The target was a thiol-disulfide isomerase from the FCB group.

Target sequence: MVLFFSVSLLGCKSTSDNLSWKENLDEALKTAQLENKTVLVNFTGSDWCIWCKRLNEEVFSKPEFAEYAEKNLVLVKIDFPREKEQTQETKFYNQQLAAQYKIEGYPTIVLLRKDGSQLGVTGYQEGGATSYVQHLQSFK

Starting antibody Fv, numbered sequentially along each chain: VH: EVKLVESGGGLVKPGGSLKLSCAASGFTVSDYWMSWVRQSPEKRLEWVAEVYPGGGVTYYPDTVTGRFTISRDNAKNILYLEMSSLRSEDTAMYYCTRDRVIVVSERGFAYWGQGTLVTVSA VL: DILLTQSPASLSASVGETVTITCRASENIFKYLAWYQQKQGKSPQLLVYNADSLAEGVPSRFSGSGSDTQFSLKINTLQPEDFGTYYCQHFYGFHSTFGGGTKLEIK

Computed backbone of the complex, before any changes:
């Protein structure tokens, strides 16, 4: 069924849907070392944080970000939900990372070099995905 | 080569104060979890202070909270332990340690100094 | 605080034997557990991290296993240099603790 294959393909085509957000920073650093990439850590509140949702809508969901990220970044999402359930292990893991990077508000974006050293810290920025990619590049 | 060298131990009276130093080489102290671990005369190990990489958040067990302070001098690459209101039960060999990693999973104290002895006695 | 209970407290074994030391946690610590060896007069040395991963330079006759609340350190084909005291330590939560130790004596 030619239309059948097309329907499945049509339903899945989105550049932003292909981005892999890891939940484990240690795994991300191993990948970044192998692929010679920067790690982007998104400290977020997925079900309550308005500015986090705007960052997703205006930047992370956009093809311009996806193209940059696929070549240059390993993406990590560290979530602090209010309604969504998390295991105690995940809560502990995320709380320790927040302590390590002194996270005081959301969203906080931490850029790490592949060796785990901190390259920069930023947050929500107006201007859309192309402008945000340029902003991320300024931390080099 | 990673090296840790403790100093500043000695004999001190109960209620006294002491400041331990750990000179680090082969890495930057602010990049790793750094800790102080003590070993009692009975050979029990107790973690007594840690400082997180980067931002430098600190944690202590209840046995020493309010009496011990861990700190870093990043320019000199030295870790410190300031101890006050010392008690006889604080008598121990004090080790400086560095973790193997800089993130929360897969932790382990991969590097230890040789220790510095603190004796609290009247 | 999470209590780590090691057993046995002491153990004697012959060269060439296989021995197993256990560490039990009072709460679920997942795989956040390390093992150390301390030889007489020396600082502890890391053997195992993350419950079952060998630290750099550690002979393959050492192995760790377990998760959650039950953990083991196994030493295959015991060598004379393996005598000493073995400690477990957890890294779950903000207050890390050590086990009480297991003294291994070689016959």
């Amino acid at each position: 069924m030619v239309l059948f294959f097309s329907v499945s393909l049509l339903g899945c085509k989105s550049t932003s849907d292909n981005l892999s957000w890891k939940e484990n920073l240690d795994e991300a650093l191993k990948t970044a070392q192998l692929e010679n990439k920067t790690v982007l850590v998104n400290f977020t509140g997925s079900d309550w944080c308005i500015w986090c949702k705007r960052l997703n809508e205006e930047v992370f969901s956009k093809p311009e970000f996806a193209e940059y990220a696929e070549k240059n970044l390993v993406l990590v999402k560290i979530d602090f939900p209010r309604e969504k359930e998390q295991t105690q292990e995940t809560k502990f893991y995320n709380q320790q990372l927040a302590a390590q990077y002194k996270i005081e508000g959301y969203p906080t974006i931490v850029l790490l070099r592949k060796d785990g050293s901190q390259l920069g810290v930023t947050g929500y920025q107006e201007g859309g995905a192309t402008s945000y990619v340029q902003h991320l590049q300024s931390f080099k | 080569e990673v090296k840790l060298v403790e100093s500043g131990g000695g004999l001190v009276k109960p209620g006294g104060s002491l400041k331990l130093s750990c000179a680090a080489s082969g890495f930057t102290v602010s990049d790793y979890w750094m800790s102080w671990v003590r070993q009692s005369p009975e050979k029990r190990l107790e973690w007594v202070a840690e400082v997180y990489p980067g931002g430098g958040v600190t944690y202590y067990p209840d046995t020493v909270t309010g009496r011990f302070t861990i700190s870093r001098d990043n320019a000199k690459n030295i870790l410190y332990l300031e101890m006050s209101s010392l008690r006889s039960e604080d008598t121990a060999m004090y080790y400086c340690t560095r973790d193997r990693v800089i993130v929360v999973s897969e932790r382990g104290f991969a590097y230890w100094g040789q220790g510095t002895l603190v004796t609290v006695s009247a | 605080d999470i209590l780590l209970t090691q057993s046995p407290a002491s153990l004697s074994a012959s060269v060439g034997e296989t021995v197993t030391i256990t560490c039990r946690a009072s709460e679920n610590i997942f795989k956040y557990l390390a093992w150390y060896q301390q030889k007489q007069g020396k600082s502890p040395q890391l053997l195992v991290y993350n419950a079952d991963s060998l630290a750099e330079g550690v002979p393959s006759r050492f192995s760790g296993s377990g998760s959650d609340t039950q953990f083991s350190l196994k030493i295959n084909t015991l060598q004379p240099e393996d005598f000493g005291t073995y400690y477990c330590q957890h890294f779950y939560g903000f207050h890390s603790t050590f086990g009480g130790g297991t003294k291994l004596e070689i016959k």

All structures and binding changes described here were predicted by computation, and none was measured.

With heavy-chain P53L and light-chain F30W in place, the first mutant was predicted to bind far worse than the starting design. The proline had rested against target Q100, and the phenylalanine against target E89. The larger side chains may have crowded these sites, but the mutant could not be placed reliably, so the cause was unclear.

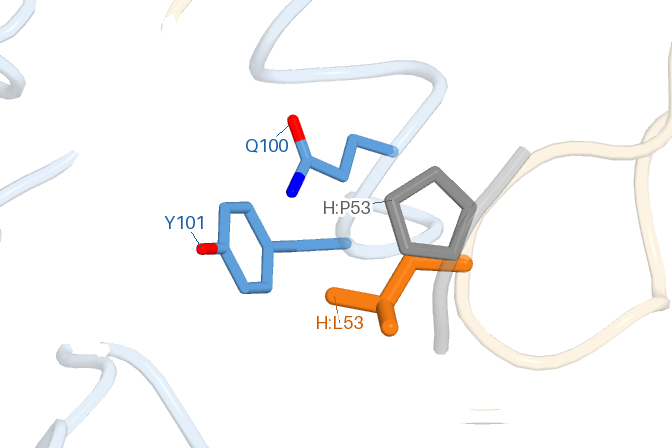
Heavy-chain P53L overlaid on the earlier pose near target Q100 and Y101, with the old side chain gray, the new one orange and target residues blue. Dashes in these pictures mark polar contacts in a single prediction; a bond that most other predictions lack is treated as absent in the text.

Predicted binding went up with heavy-chain G54N and V103R. Where the CDR-H2 glycine had made no lasting contact, asparagine hydrogen-bonded to target Q100 and lay against Y101. In CDR-H3, arginine traded valine's contacts with target L25 and L29 for a salt bridge to D26. Either edit could have supplied the gain, and both entered the baseline.

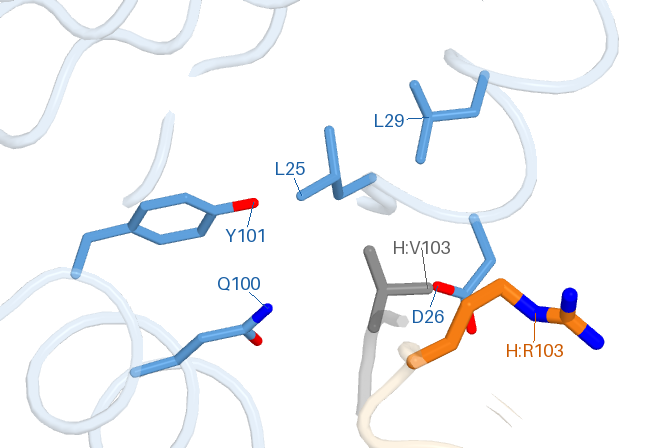
Heavy-chain V103R with target L25, D26, L29, Q100 and Y101.

The model estimated that heavy-chain R103K with light-chain F94T diminished binding. Lysine kept the positive charge but not the salt bridge to target D26. The small threonine lost the CDR-L3 ring's contacts with target Q95 and Q96, and CDR-H2 also lost hydrogen bonds to target Q100.

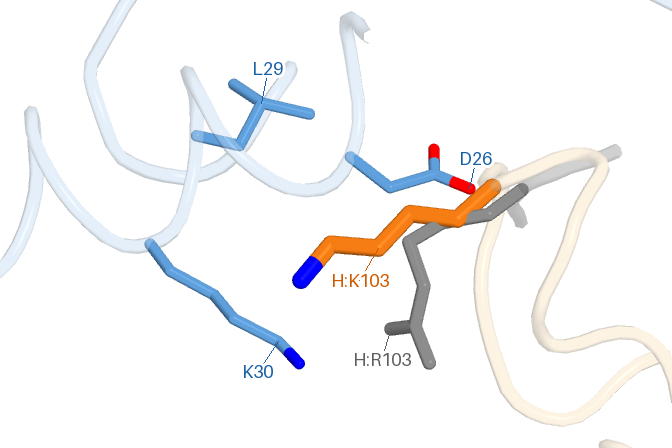
Heavy-chain R103K with target D26, L29 and K30.

Carrying heavy-chain Y52L and light-chain Y92S, the binder was expected to bind far worse. The heavy-chain tyrosine had hydrogen-bonded to target Q96 and covered A99 and Q100, while the light-chain tyrosine had met target F92. No dependable pose emerged, plausibly because neither replacement offered a broad aromatic face.

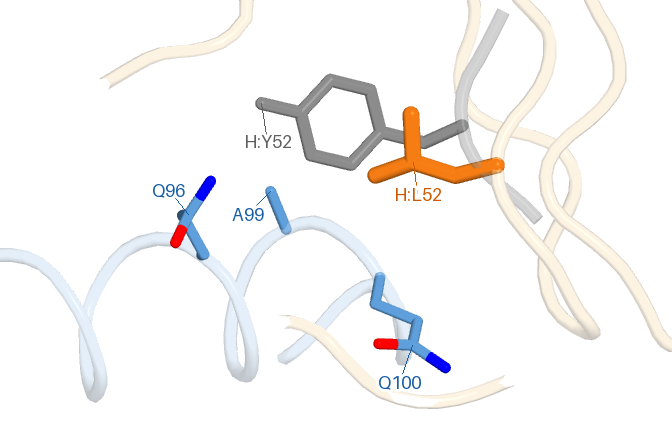
Heavy-chain Y52L with target Q96, A99 and Q100.

Computed binding fell sharply with heavy-chain Y52H, N54G, V101Y and R103V. Histidine lost tyrosine's hydrogen bond to target Q96 and only grazed A99 and Q100. The two reversions removed the asparagine's bond to target Q100 and the salt bridge to D26, while the new tyrosine merely brushed D26 and L29. The combined loss of polar contacts probably contributed.

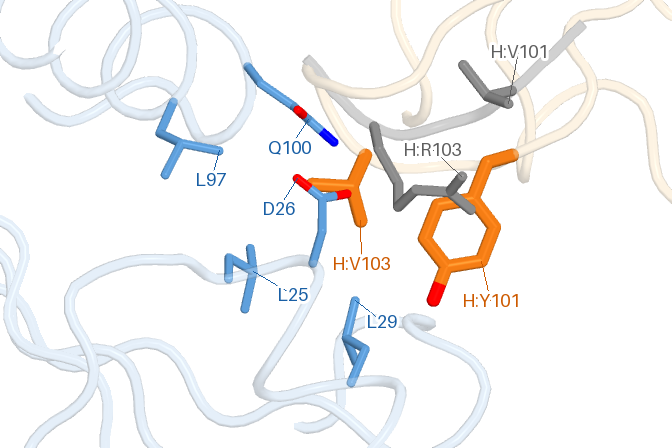
Heavy-chain R103V and V101Y with target L25, D26, L29, L97 and Q100.

The model estimated that heavy-chain Y59I with light-chain Y32V greatly diminished binding. Heavy-chain Y59 had only skimmed target A99, whereas light-chain Y32 had hydrogen-bonded to target E89 and leaned on F92. That made the light-chain edit the likelier cause, although the mutant had no trustworthy pose to confirm it.

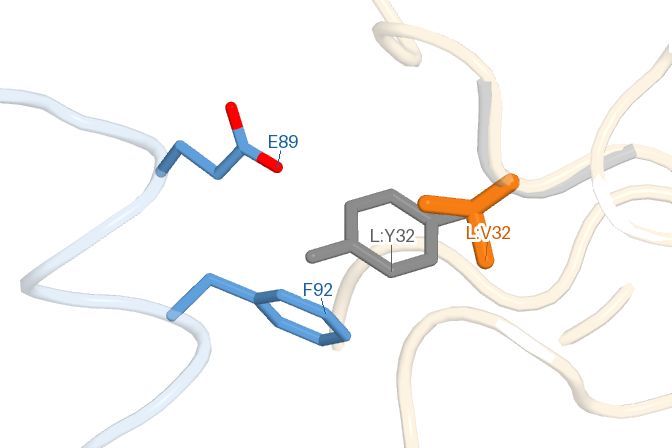
Light-chain Y32V overlaid on the earlier pose near target E89 and F92.

With light-chain F91A and F94D, the binder was predicted to bind far worse. Position 91 made only glancing contact with target F92 before and after. Aspartate at 94 left target Q95 and Q96 uncovered, presumably being too short and polar to replace a ring. Hydrogen bonds from light-chain G93 to target Q96 and from heavy-chain N54 to target Q100 also disappeared.

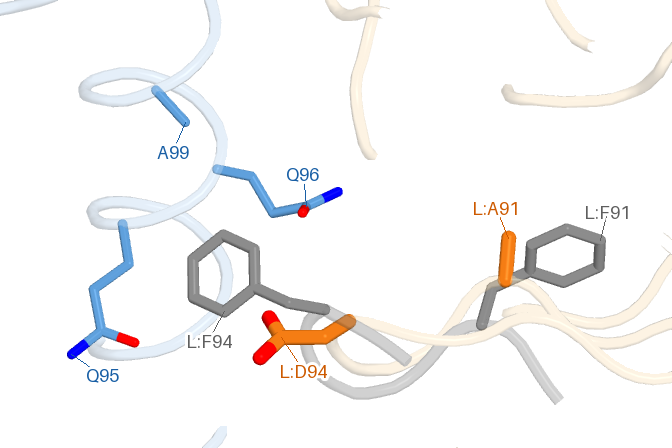
Light-chain F94D and F91A with target Q95, Q96 and A99.

Modelled binding rose with heavy-chain R103V and light-chain Y92W. Valine gave up the salt bridge but regained contact with target L25. The larger tryptophan ring reached beyond target F92 to Q88 and E89, perhaps compensating for light-chain Y32, which lost its hold on E89. The salt bridge thus appeared dispensable in this setting, and the mutant became the baseline.

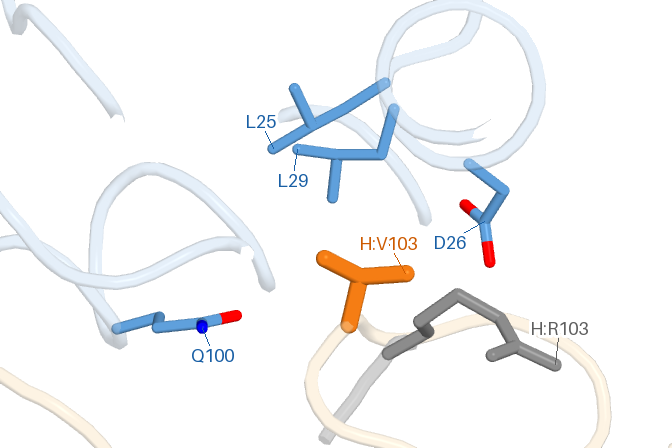
Heavy-chain R103V with target L25, D26, L29 and Q100.

The model estimated that heavy-chain N54L with light-chain F30Q reduced binding. Leucine still touched target Y101 but could not reproduce asparagine's hydrogen bond to Q100. In CDR-L1, glutamine kept contact with target E89 but lost Q88. Either loss could have accounted for the decline.

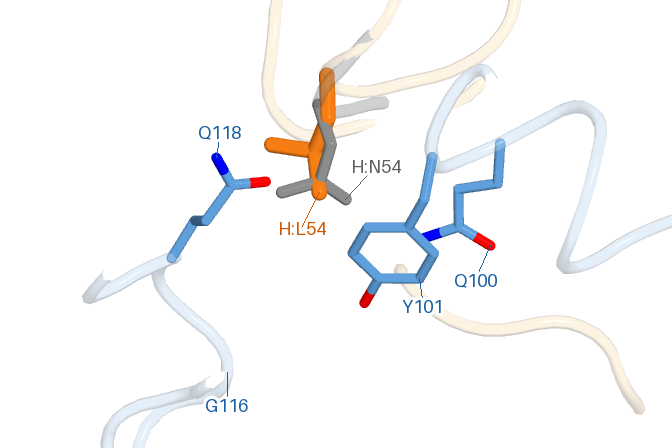
Heavy-chain N54L with target Q100, Y101, G116 and Q118.

Once heavy-chain Y52S and I102S were introduced, the binder was expected to bind far worse. Its position on the target became uncertain. Serine could not cover target Q96, A99 and Q100 as tyrosine had. Heavy-chain I102 had bonded to target Q100 through its backbone, so any harm from that edit may have come through loop shape.

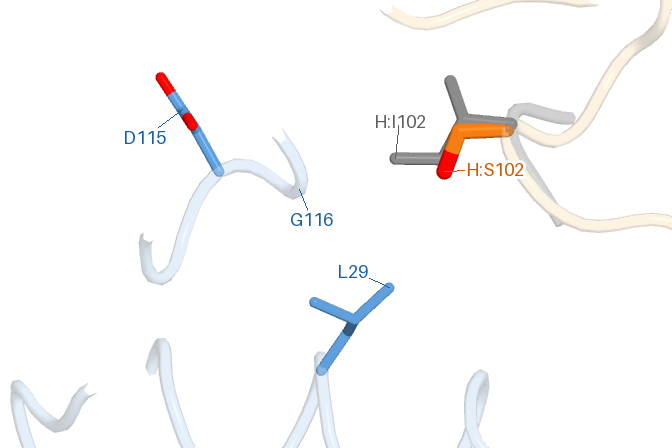
Heavy-chain I102S with target L29, D115 and G116.

Predicted binding went down with heavy-chain V57L and S105R. Leucine kept valine's contact with target K102 and added A99. Arginine lay against target Y93 but lost serine's hydrogen bond to D26 and formed no salt bridge in its place, which may have outweighed the added contact.

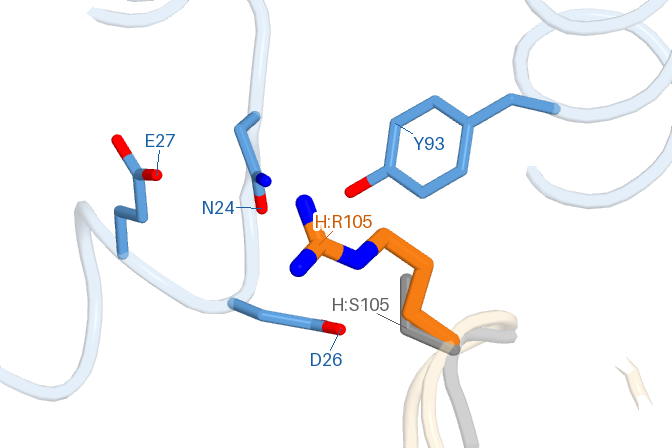
Heavy-chain S105R with target N24, D26, E27 and Y93.

The model estimated that heavy-chain V57T with light-chain L33F boosted binding. Threonine, similar to valine in shape but bearing a hydroxyl, exchanged contact with target K102 for a hydrogen bond to the A99 backbone. Light-chain position 33 stayed off the target, though an indirect effect was possible, and light-chain G93 regained its backbone bond to target Q96. Both edits joined the baseline.

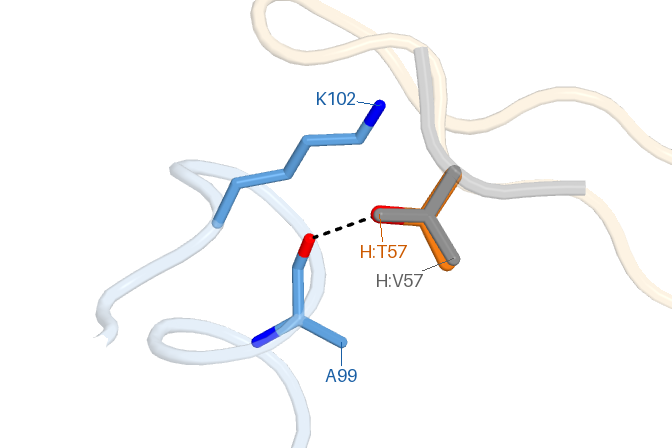
Heavy-chain V57T with target A99 and K102.

With heavy-chain G55Q, T57E and V103K plus light-chain F94Q, the binder was predicted to bind far worse. Glutamine at 55 lost glycine's backbone bonds to target Q100 and K102, suggesting that the turn had little room for a side chain. Glutamate lost the bond to target A99, lysine lost target L25, and the light-chain glutamine no longer reached target Q96. Heavy-chain N54 and I102 also released target Q100.

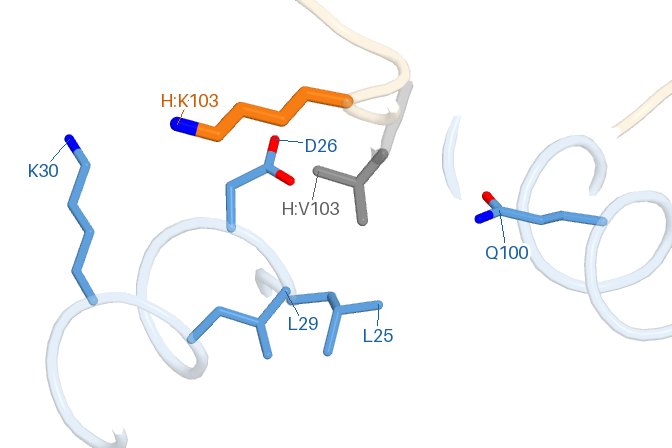
Heavy-chain V103K with target L25, D26, L29, K30 and Q100.

Computed binding dropped steeply with heavy-chain P53D and G55L. No reliable complex was obtained. Proline and glycine had held CDR-H2 against target Q100 and K102, and since both have unusual backbone preferences, replacing them may have distorted the turn.

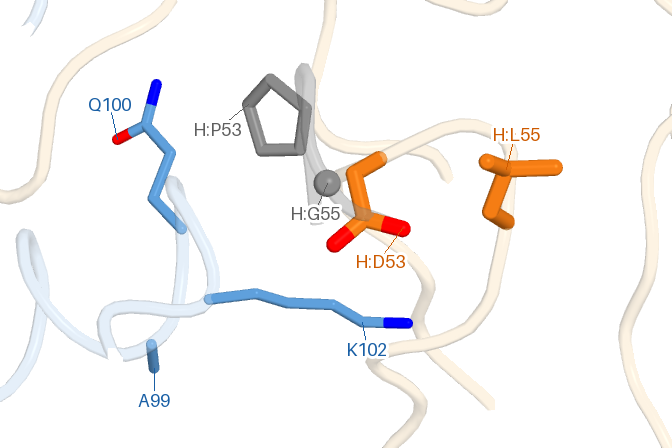
Heavy-chain G55L and P53D overlaid on the earlier pose near target A99, Q100 and K102.

The model estimated that heavy-chain S30D, D31S and S105L with light-chain S96T improved binding. Of the edited residues, only leucine engaged the target, bonding to D26 through its backbone while its side chain lay against D26 and Y93. Heavy-chain N54 also gained a bond to the target G116 backbone, and heavy-chain V104 exchanged target F92 for L97. Leucine was the most direct explanation but was not tested alone, and all four edits passed into the baseline.

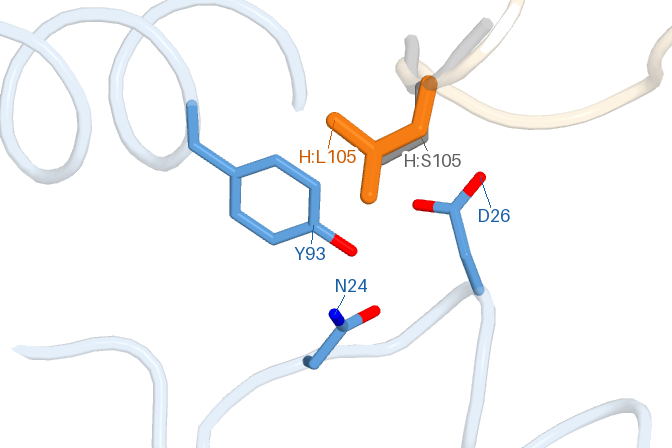
Heavy-chain S105L with target N24, D26 and Y93.

Bearing heavy-chain N54E and L105K, the binder was expected to bind worse. Glutamate lost the bonds to target Q100 and G116, instead touching S117 and bonding to the Q118 backbone. Lysine retained leucine's contacts, so the clearer change lay at position 54, although a cost from placing charge beside target Y93 remained possible.

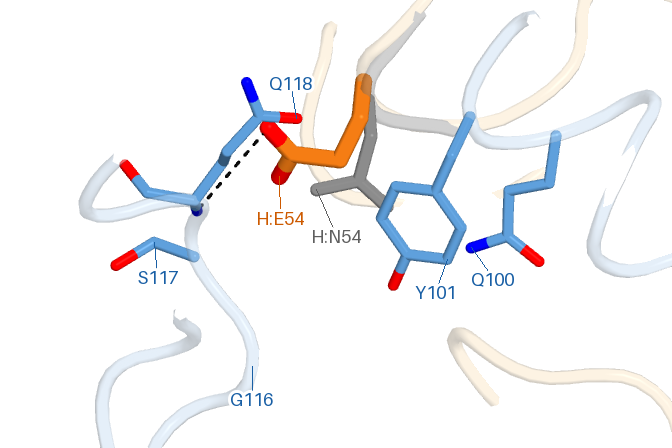
Heavy-chain N54E with target Q100, Y101, G116, S117 and Q118.

The best design carried heavy-chain S30D, D31S, G54N, V57T and S105L with light-chain L33F, Y92W and S96T. It was predicted to bind far better than the start, with a confidently modelled interface.

Final sequence: VH: EVKLVESGGGLVKPGGSLKLSCAASGFTVDSYWMSWVRQSPEKRLEWVAEVYPNGGTTYYPDTVTGRFTISRDNAKNILYLEMSSLRSEDTAMYYCTRDRVIVVLERGFAYWGQGTLVTVSA VL: DILLTQSPASLSASVGETVTITCRASENIFKYFAWYQQKQGKSPQLLVYNADSLAEGVPSRFSGSGSDTQFSLKINTLQPEDFGTYYCQHFWGFHTTFGGGTKLEIK

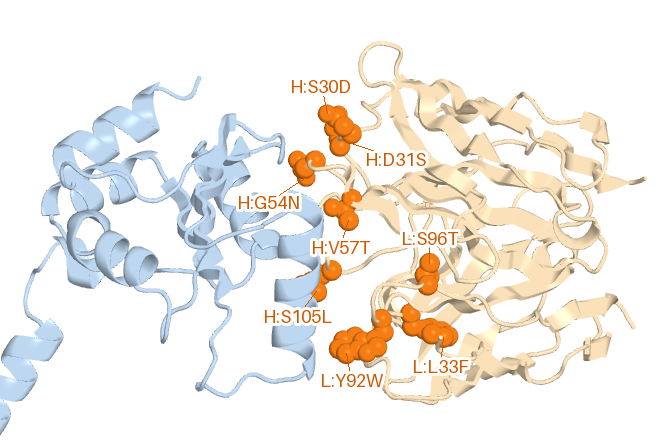
The final complex, with the target pale blue, the binder pale orange and side chains that differ from the start as orange spheres.

Overall, the predictions favored a heavy-chain CDR-H2 that hydrogen-bonded along target Q96 to K102, particularly at Q100. This meant aromatic Y52, an intact turn with P53 and G55, a short amide at 54 and a small hydroxyl side chain at 57. In CDR-H3, they favored aliphatic residues at heavy-chain 102 to 105 against target L25, L29, Y93 and L97, with backbone bonds to D26 and Q100. On the light chain, they favored aromatic rings at 30, 32, 92 and 94 over target Q88, E89, F92 and Q96, with tryptophan at 92.

Edits to avoid were those that replaced these rings with smaller or polar residues, altered heavy-chain P53 or G55, or put lysine at heavy-chain 103 or either lysine or arginine at 105. Because every mutant combined edits, these preferences remained inferences about individual positions.